Designing a minibinder against a bacterial acyl-CoA thioester hydrolase

This site on acyl-CoA thioester hydrolase poses a problem of mixed chemistry. Made largely of loops, it sets aromatic rings and prolines beside charged side chains and exposed backbone. A binder must cover the greasy parts while replacing the hydrogen bonds that the polar parts make with water.

Target sequence: MSERTRPGRADFRHFLEIPTRWGDNDAYAHVNNVVYYSFFDTVVSRFLLASGAIDLRTSTVIGVVVETGCRYLAPISFPDLVTAGLRVSRVGNTSIRYEIGIFRNSEEEASAEGHFVHVYVDRETQTRPTPLPQALRDAVSPLLVAP

Starting binder, 64 residues: GLPPFDLYAEPDGKIRPVPNRPATEDDARRFAAELRAFEPLIRRPVPDFTVDGIAAAMLALVRR

In silico complex, binder last:
């Protein structure tokens, strides 16, 4: 039997509070499962832009998502407060695996956990993987957690 | 079509209405009725979640 523990806030390195919206609730008064992927994208994008590692106008390398997933542990509903916790579990030559915990209100255990695997590619072609720029490696280094 | 408003539950605990489309006073009142039906489902205190307050904010947006 595989036993899975819910991640706690202490397992993450960076946090972003995200407003919930009335329109995110589905017919069962829960945040629709597809919305969680927007939480993941938001915390990753906001972190990278705030760090200066990626600039929408000038960067020649961009991240594209090649794999993502979510495990739903407890429901969230408008008007709950969402906090997205971010960490990095792997930095490869051209790729980074981001891991996200989604926390409801003041709860210490995650209501959802997910991941984004980014491959970094040349901006012009958007298909050719390229080695991570040093600025990007430096920006994500504080988020790296040991296996 | 879009509902006339969306609501954002901001980190500071305030509920902020945002118009999705041009809306009338009747739209605001109908939306307020939906919120009254939802209110008993809320399981935690939200300091600024009052249906009357949100309705007043929506009416103010319509009257601009």

All structures and outcomes here are computed, from predicted models judged at the interface, and none is measured. Every mutation is in the binder, and each variant is made from and compared with the template, the best design so far. Residues of the enzyme are marked as the target's.

1. Problem: What follows from changing Leu7 to Met, Phe38 to Tyr and Leu41 to Phe? Solution: The variant ranks better and becomes the template. Met7, on the first strand, keeps leucine's backbone hydrogen bond with target Trp22 and its packing against target Trp22 and Phe78. On the first helix, Tyr38 touches those same rings, reaches target Ala29, and adds hydrogen bonds to target Asn25 and the backbone of target Phe78. Phe41 also meets target Ala29, where leucine had no steady contact. Arg43 gains a hydrogen bond to target Ser77 and takes over Arg44's salt bridge with target Asp80. The new hydroxyl plausibly helps, but this variant cannot apportion credit.

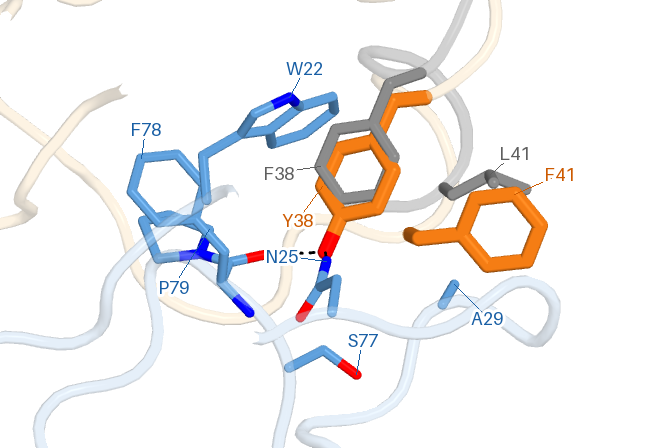
Phe38 to Tyr and Leu41 to Phe near target Trp22, Asn25, Ala29 and Phe78, with old side chains gray, new ones orange and target residues blue. These views use one predicted model apiece and draw its polar contacts as dashes; some don't hold up in repeat predictions, and the text doesn't count them.

2. Problem: How does the first strand respond to Asp6 to His with Ala9 to Tyr? Solution: Binding is predicted to be far worse, and no reliable pose emerges. In the template, Asp6 forms a salt bridge with target Arg21 and hydrogen bonds to the backbone of target Trp22 and Gly23. Ala9 pairs its backbone with target Thr20 and tucks against target Phe78 and Pro79. Histidine gives up the negative charge, and tyrosine may overfill alanine's space; either could be responsible.

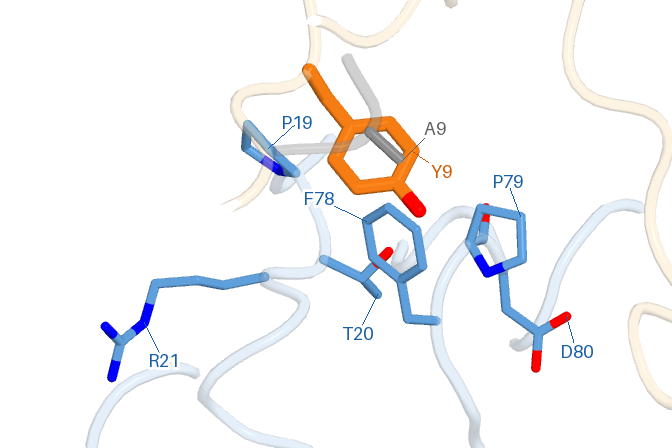
Ala9 to Tyr, overlaid on the template's pose, near target Thr20, Phe78 and Pro79.

3. Problem: What does Arg44 to Thr do in the loop after the first helix? Solution: It is predicted to impair binding. Arginine hydrogen bonds to the backbone of target Pro79 and lies along target Pro79, Asp80, Leu81 and Asn105. Threonine makes hydrogen bonds to target Asp80 and Asn105 but loses that packing and the backbone bond. Phe41 also leaves target Ala29, and Arg43 leaves target Arg104. Short-range polar contacts apparently cannot replace arginine's reach.

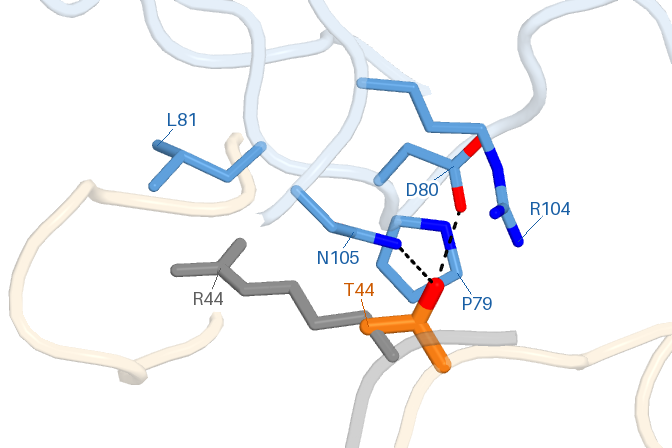
Arg44 to Thr beside target Pro79, Asp80, Leu81 and Asn105.

4. Problem: What is the effect of Tyr8 to Ser together with Arg44 to Tyr? Solution: This variant ranks far worse and cannot be placed confidently on the target. Serine removes the ring that rested on target Pro19 and Arg21, while tyrosine puts a rigid, neutral group where arginine bonded to the target backbone. Both changes are plausible causes.

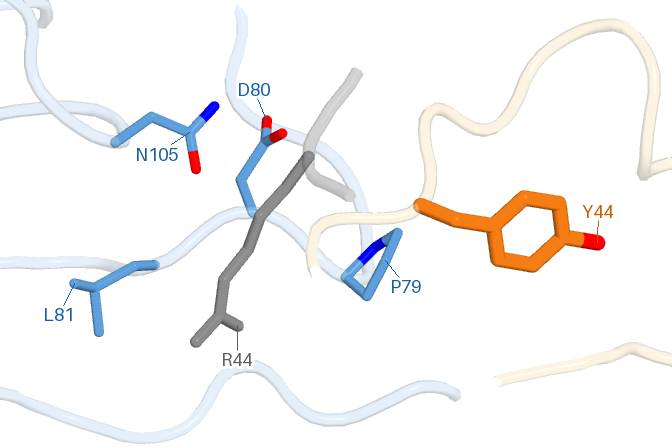
Arg44 to Tyr, superimposed on the template's pose, with target Pro79, Asp80, Leu81 and Asn105.

5. Problem: How does the design fare with Ala9 to Asp and Arg44 to Val? Solution: The pair is predicted to diminish binding sharply, leaving the pose uncertain. Aspartate would bring a charge against target Phe78 and Pro79, where shedding water is costly. Valine is short, and its side chain cannot supply arginine's hydrogen bond. Their separate effects are unknown.

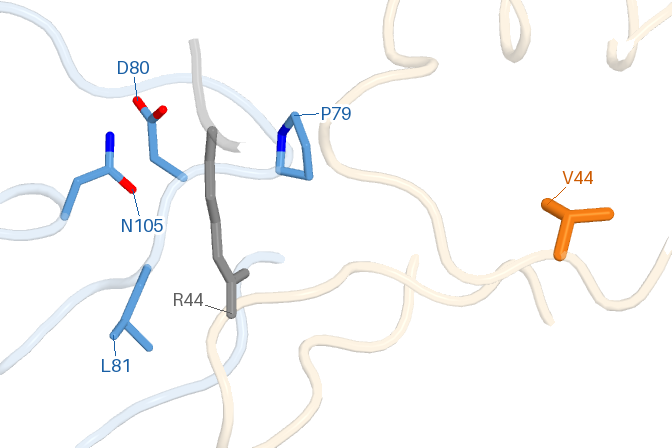
Arg44 to Val, set on the template's pose, near target Pro79, Asp80 and Asn105.

6. Problem: What comes of Pro11 to Trp plus Arg44 to Ser? Solution: The design is predicted to bind far worse, with no dependable pose. Pro11, in the loop after the first strand, sits against target Glu17 and Leu81. Tryptophan adds bulk and removes proline's restraint on the backbone, while serine probably falls short of the surface Arg44 covered.

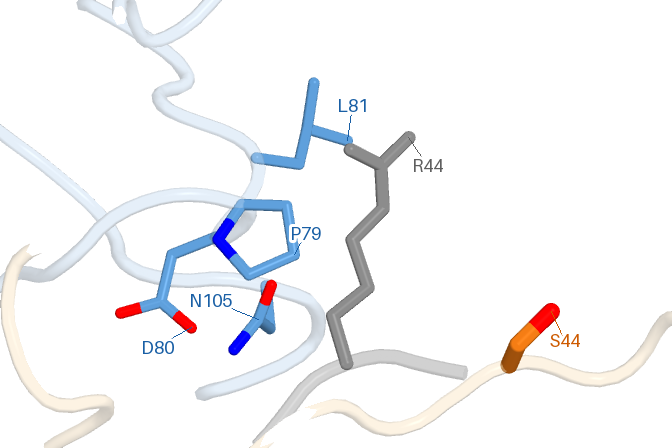
Arg44 to Ser, laid over the template's pose, alongside target Pro79, Asp80 and Leu81.

7. Problem: What happens with Ile15 to Asn, Leu35 to Met and Arg43 to Glu? Solution: The variant ranks far worse, and its placement is unresolved. In the template, Ile15 on the second strand touches target Phe78, and Leu35 on the first helix touches target Trp22. Asparagine makes the former contact polar, whereas methionine stays hydrophobic. Glutamate might suit nearby target Arg104, but it would turn Arg43's attraction to target Asp80 into repulsion. That reversal is a likely, though unisolated, contributor.

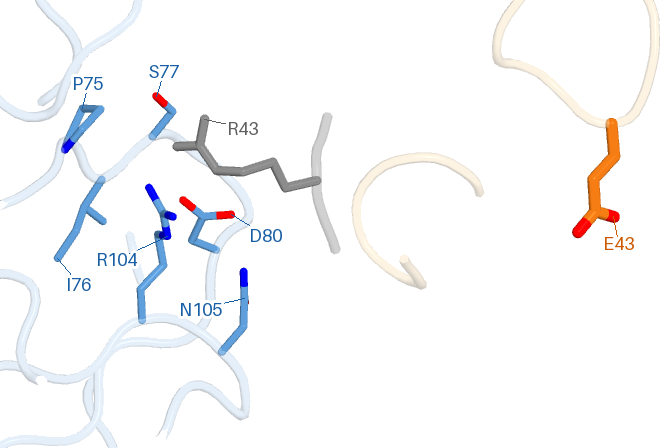
Arg43 to Glu, overlaid on the template's pose, among target Ser77, Asp80 and Arg104.

8. Problem: Where do Tyr8 to Asp and Pro11 to Tyr leave the design? Solution: They are predicted to impair binding severely, and the model finds no trustworthy pose. Aspartate could in principle pair with target Arg21, but lacks Tyr8's broad face for covering target Pro19. Tyrosine may fit poorly in proline's place beside target Glu17 and Leu81.

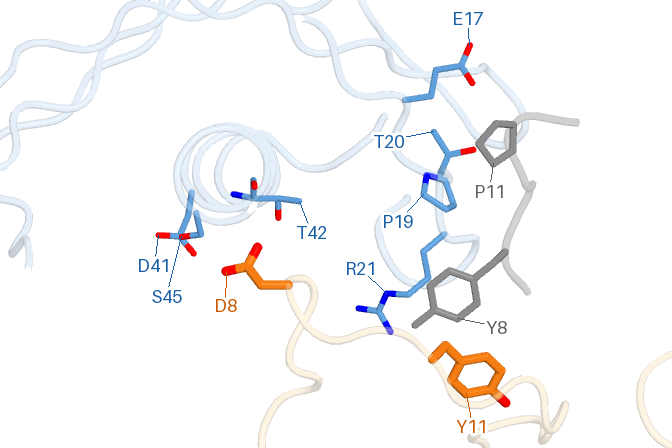
Tyr8 to Asp and Pro11 to Tyr, placed on the template's pose, near target Glu17, Pro19 and Arg21.

9. Problem: What results from Glu10 to Phe and Ile15 to Trp? Solution: The design ranks worse. Phe10 touches target Pro19 as glutamate did, and Trp15 extends isoleucine's contact with target Phe78 to target Pro79. However, Met7 loses its packing on target Trp22, and Tyr8 its packing on target Pro19. The larger rings seem to displace existing contacts along the first strand.

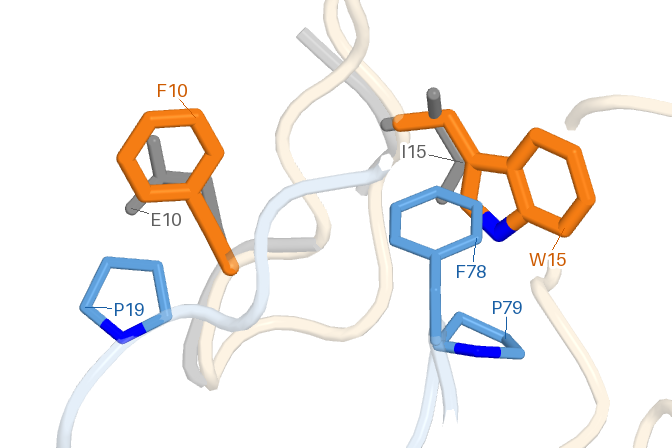
Glu10 to Phe and Ile15 to Trp with target Pro19, Phe78 and Pro79.

10. Problem: What does Tyr38 to Thr do on its own? Solution: The mutation is predicted to diminish binding, and the pose becomes uncertain. Tyrosine lay against target Trp22, Ala29 and Phe78 while bonding to target Asn25 and the backbone of target Phe78. Threonine also has a hydroxyl, but presumably lacks the length and surface to do both jobs.

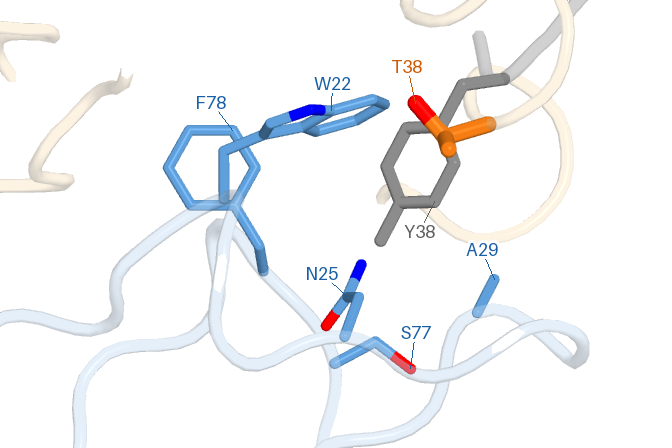
Tyr38 to Thr near target Trp22, Asn25, Ala29 and Phe78.

11. Problem: How do Leu35 to Ile and Ile42 to Val affect the interface? Solution: Together they are predicted to boost binding, and both enter the template. Ile35 still meets target Trp22, and Val42, in the loop, still meets target Pro79. Binder Phe49 gains contact with target Phe78 and Pro79. These modest changes in shape may let the loop settle closer.

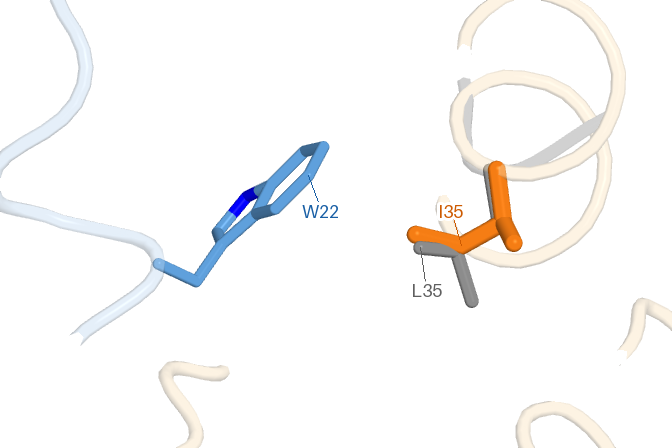
Leu35 to Ile beside target Trp22.

12. Problem: What about Pro19 to Leu, on the binder's second strand? Solution: The variant ranks better and is carried forward. Neither side chain has a steady contact with the target, so the contacts do not explain the gain. Leucine restores a backbone NH and might suit the binder's own fold.

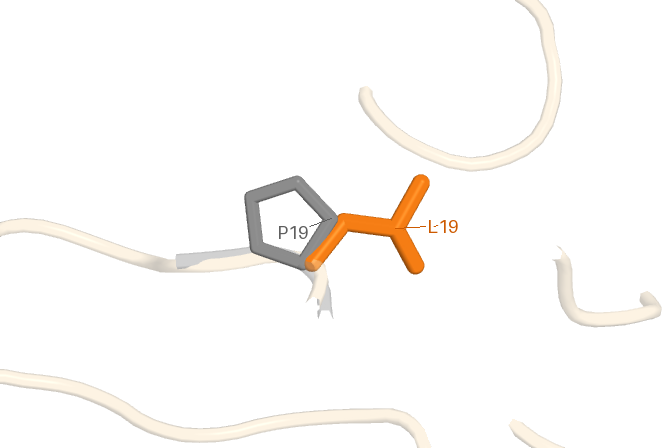
Binder Pro19 to Leu, with no target residue near enough to draw.

13. Problem: What is the outcome of Met7 to Leu, Glu10 to Ile and Arg44 to Met? Solution: This combination is predicted to bind far worse. Leu7 and Ile10 keep their predecessors' contacts. Met44 retains only target Asn105, losing the backbone bond to target Pro79 and the packing on target Asp80 and Leu81. Asp6 gains a backbone bond to target Trp22 but stops packing on target Arg21, and Pro11 slips off target Pro19 and Leu81. Length alone does not appear to reproduce arginine's contacts, though any of the mutations could contribute.

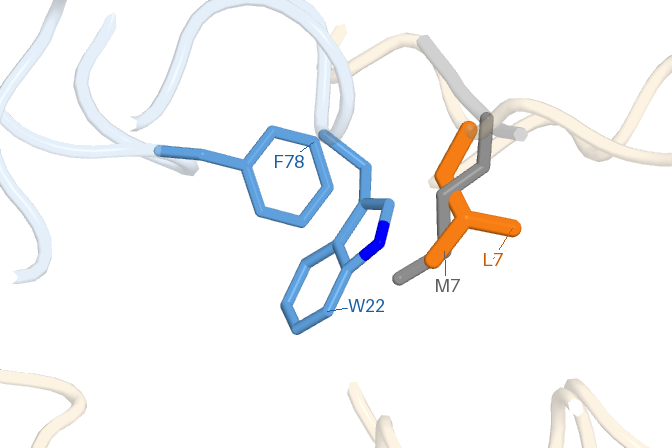
Met7 to Leu against target Trp22 and Phe78.

14. Problem: How does the template take Pro11 to His and Arg43 to Phe? Solution: The result ranks far worse, without a credible pose. Histidine replaces the compact ring that touched target Glu17, Pro19 and Leu81. Phenylalanine can offer neither Arg43's hydrogen bond to target Ser77 nor its salt bridge with target Asp80. Either substitution might unseat the binder.

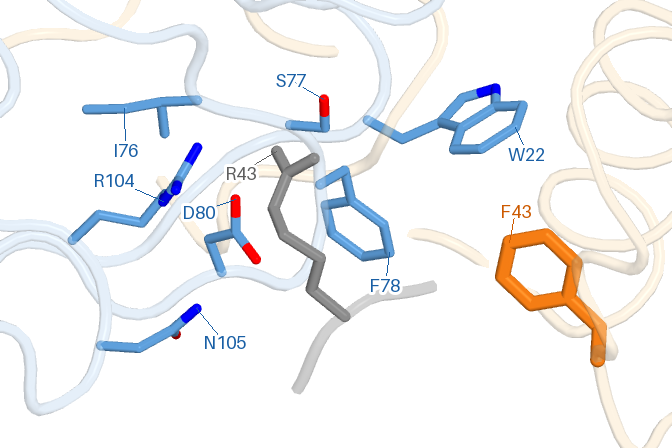
Arg43 to Phe, superimposed on the template's pose, near target Ser77, Asp80 and Arg104.

15. Problem: What does Arg44 to Phe do alone? Solution: It is predicted to impair binding greatly, and no pose is well supported. The ring offers packing surface but cannot donate arginine's hydrogen bond to the backbone of target Pro79. This spot, bordered by target Asp80 and Asn105, seems to need both reach and a polar tip.

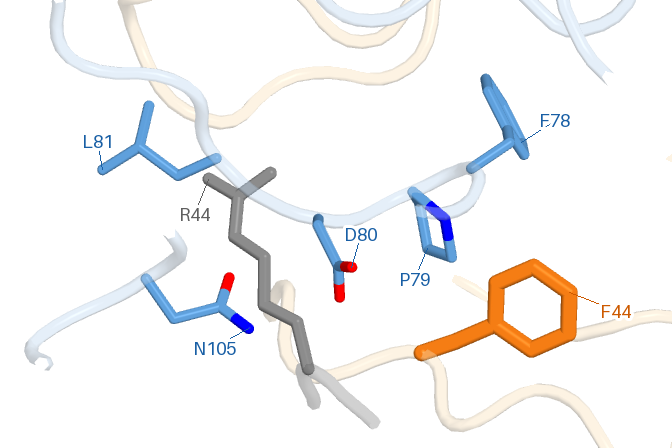
Arg44 to Phe, overlaid on the template's pose, beside target Pro79, Asp80 and Asn105.

16. Problem: What follows from Ile35 to Val with Asp48 to Glu? Solution: The pair is predicted to improve binding and is adopted into the template. Val35 only grazes target Trp22, against which isoleucine packed, and loop position 48 has no lasting target contact before or after. The contacts leave this gain unexplained.

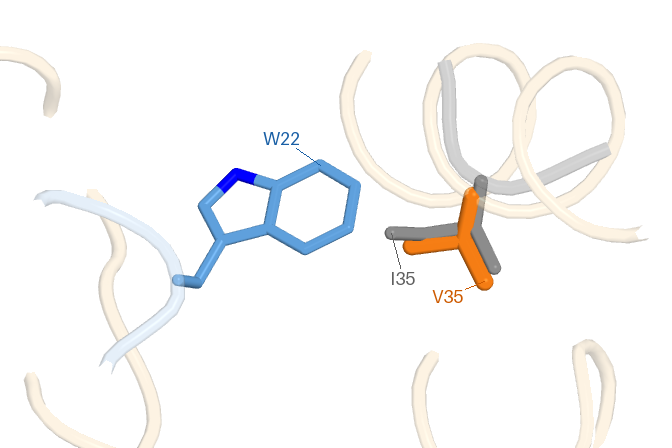
Ile35 to Val next to target Trp22.

17. Problem: What happens on changing Ala9 to Ser and Arg43 to Trp? Solution: The variant ranks far worse. Ser9 keeps the backbone pairing and adds hydrogen bonds to target Thr20 and the backbone of target Asp80, but stops touching target Phe78. Trp43 packs on target Trp22, Phe78 and Pro79, abandoning arginine's bonds to target Ser77 and Asp80. Ile15 gains packing, yet Tyr38 loses its bond to target Asn25, and Glu10 and Pro11 lose contacts too. The new interactions apparently fail to repay those they disrupt.

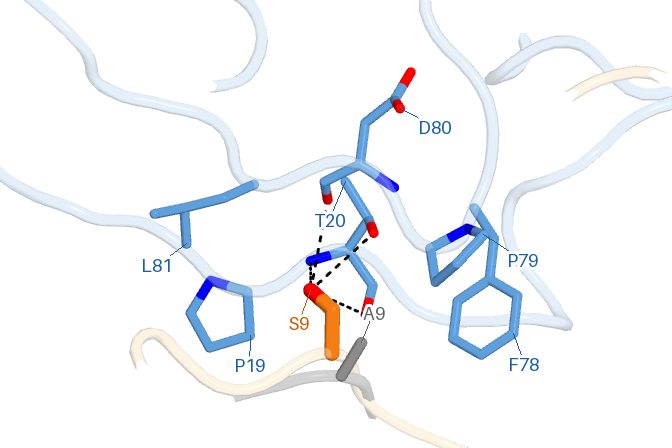
Ala9 to Ser among target Thr20, Phe78, Pro79 and Asp80.

18. Problem: What is the effect of Met7 to Leu by itself? Solution: The design is predicted to bind far worse. Leucine keeps the backbone bond to target Trp22 and touches target Trp22 and Phe78, although Tyr8 loses target Pro19. That hardly explains so large a drop; unbranched methionine may simply fit these rings better. This mutation could also account for much of the loss in variant 13.

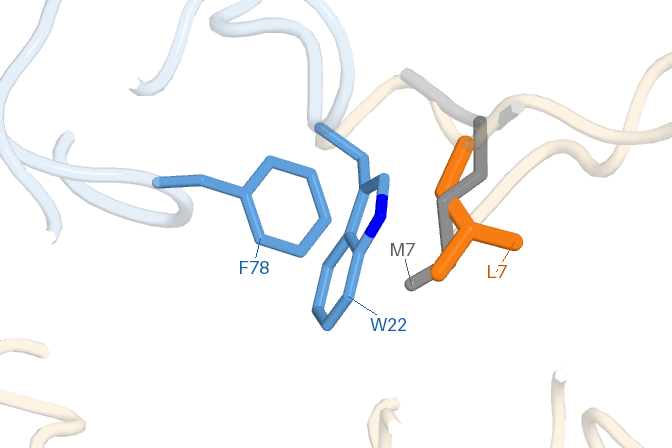
Met7 to Leu alongside target Trp22 and Phe78.

The best design overall is variant 16, which ranks far better than the start and has a confidently predicted interface. It carries Met7, Leu19, Val35, Tyr38, Phe41, Val42 and Glu48.

Final sequence: GLPPFDMYAEPDGKIRPVLNRPATEDDARRFAAEVRAYEPFVRRPVPEFTVDGIAAAMLALVRR

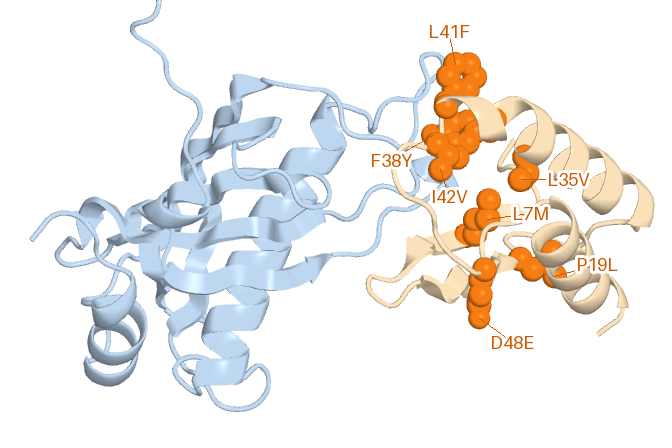
The final complex, with the target pale blue, the binder pale orange and side chains that differ from the start as orange spheres.

What does this target want from a binder? The predictions favor a strand whose backbone pairs with target Trp22 and Thr20 through positions 7 and 9, and hydrophobic cover for target Trp22, Phe78 and Pro79, supplied by Met7, Ala9, Phe31, Tyr38, Val42, Val46 and Phe49. Single mutations give the clearest interface evidence: flexible methionine at 7, a long aromatic side chain at 38, where tyrosine also hydrogen bonds, and arginine at 44, reaching the backbone of target Pro79.

Less directly, since these positions changed only in combination, the predictions favor Asp6 opposite target Arg21, an aromatic ring at 8, small alanine at 9, proline at 11, and Arg43 paired with target Ser77 and Asp80. Valine is accommodated at 35 and 42, and Leu19 is favored away from the interface. The changes to avoid are leucine at 7, a short side chain at 38, replacing either loop arginine, and crowding positions 9 to 15 with large rings.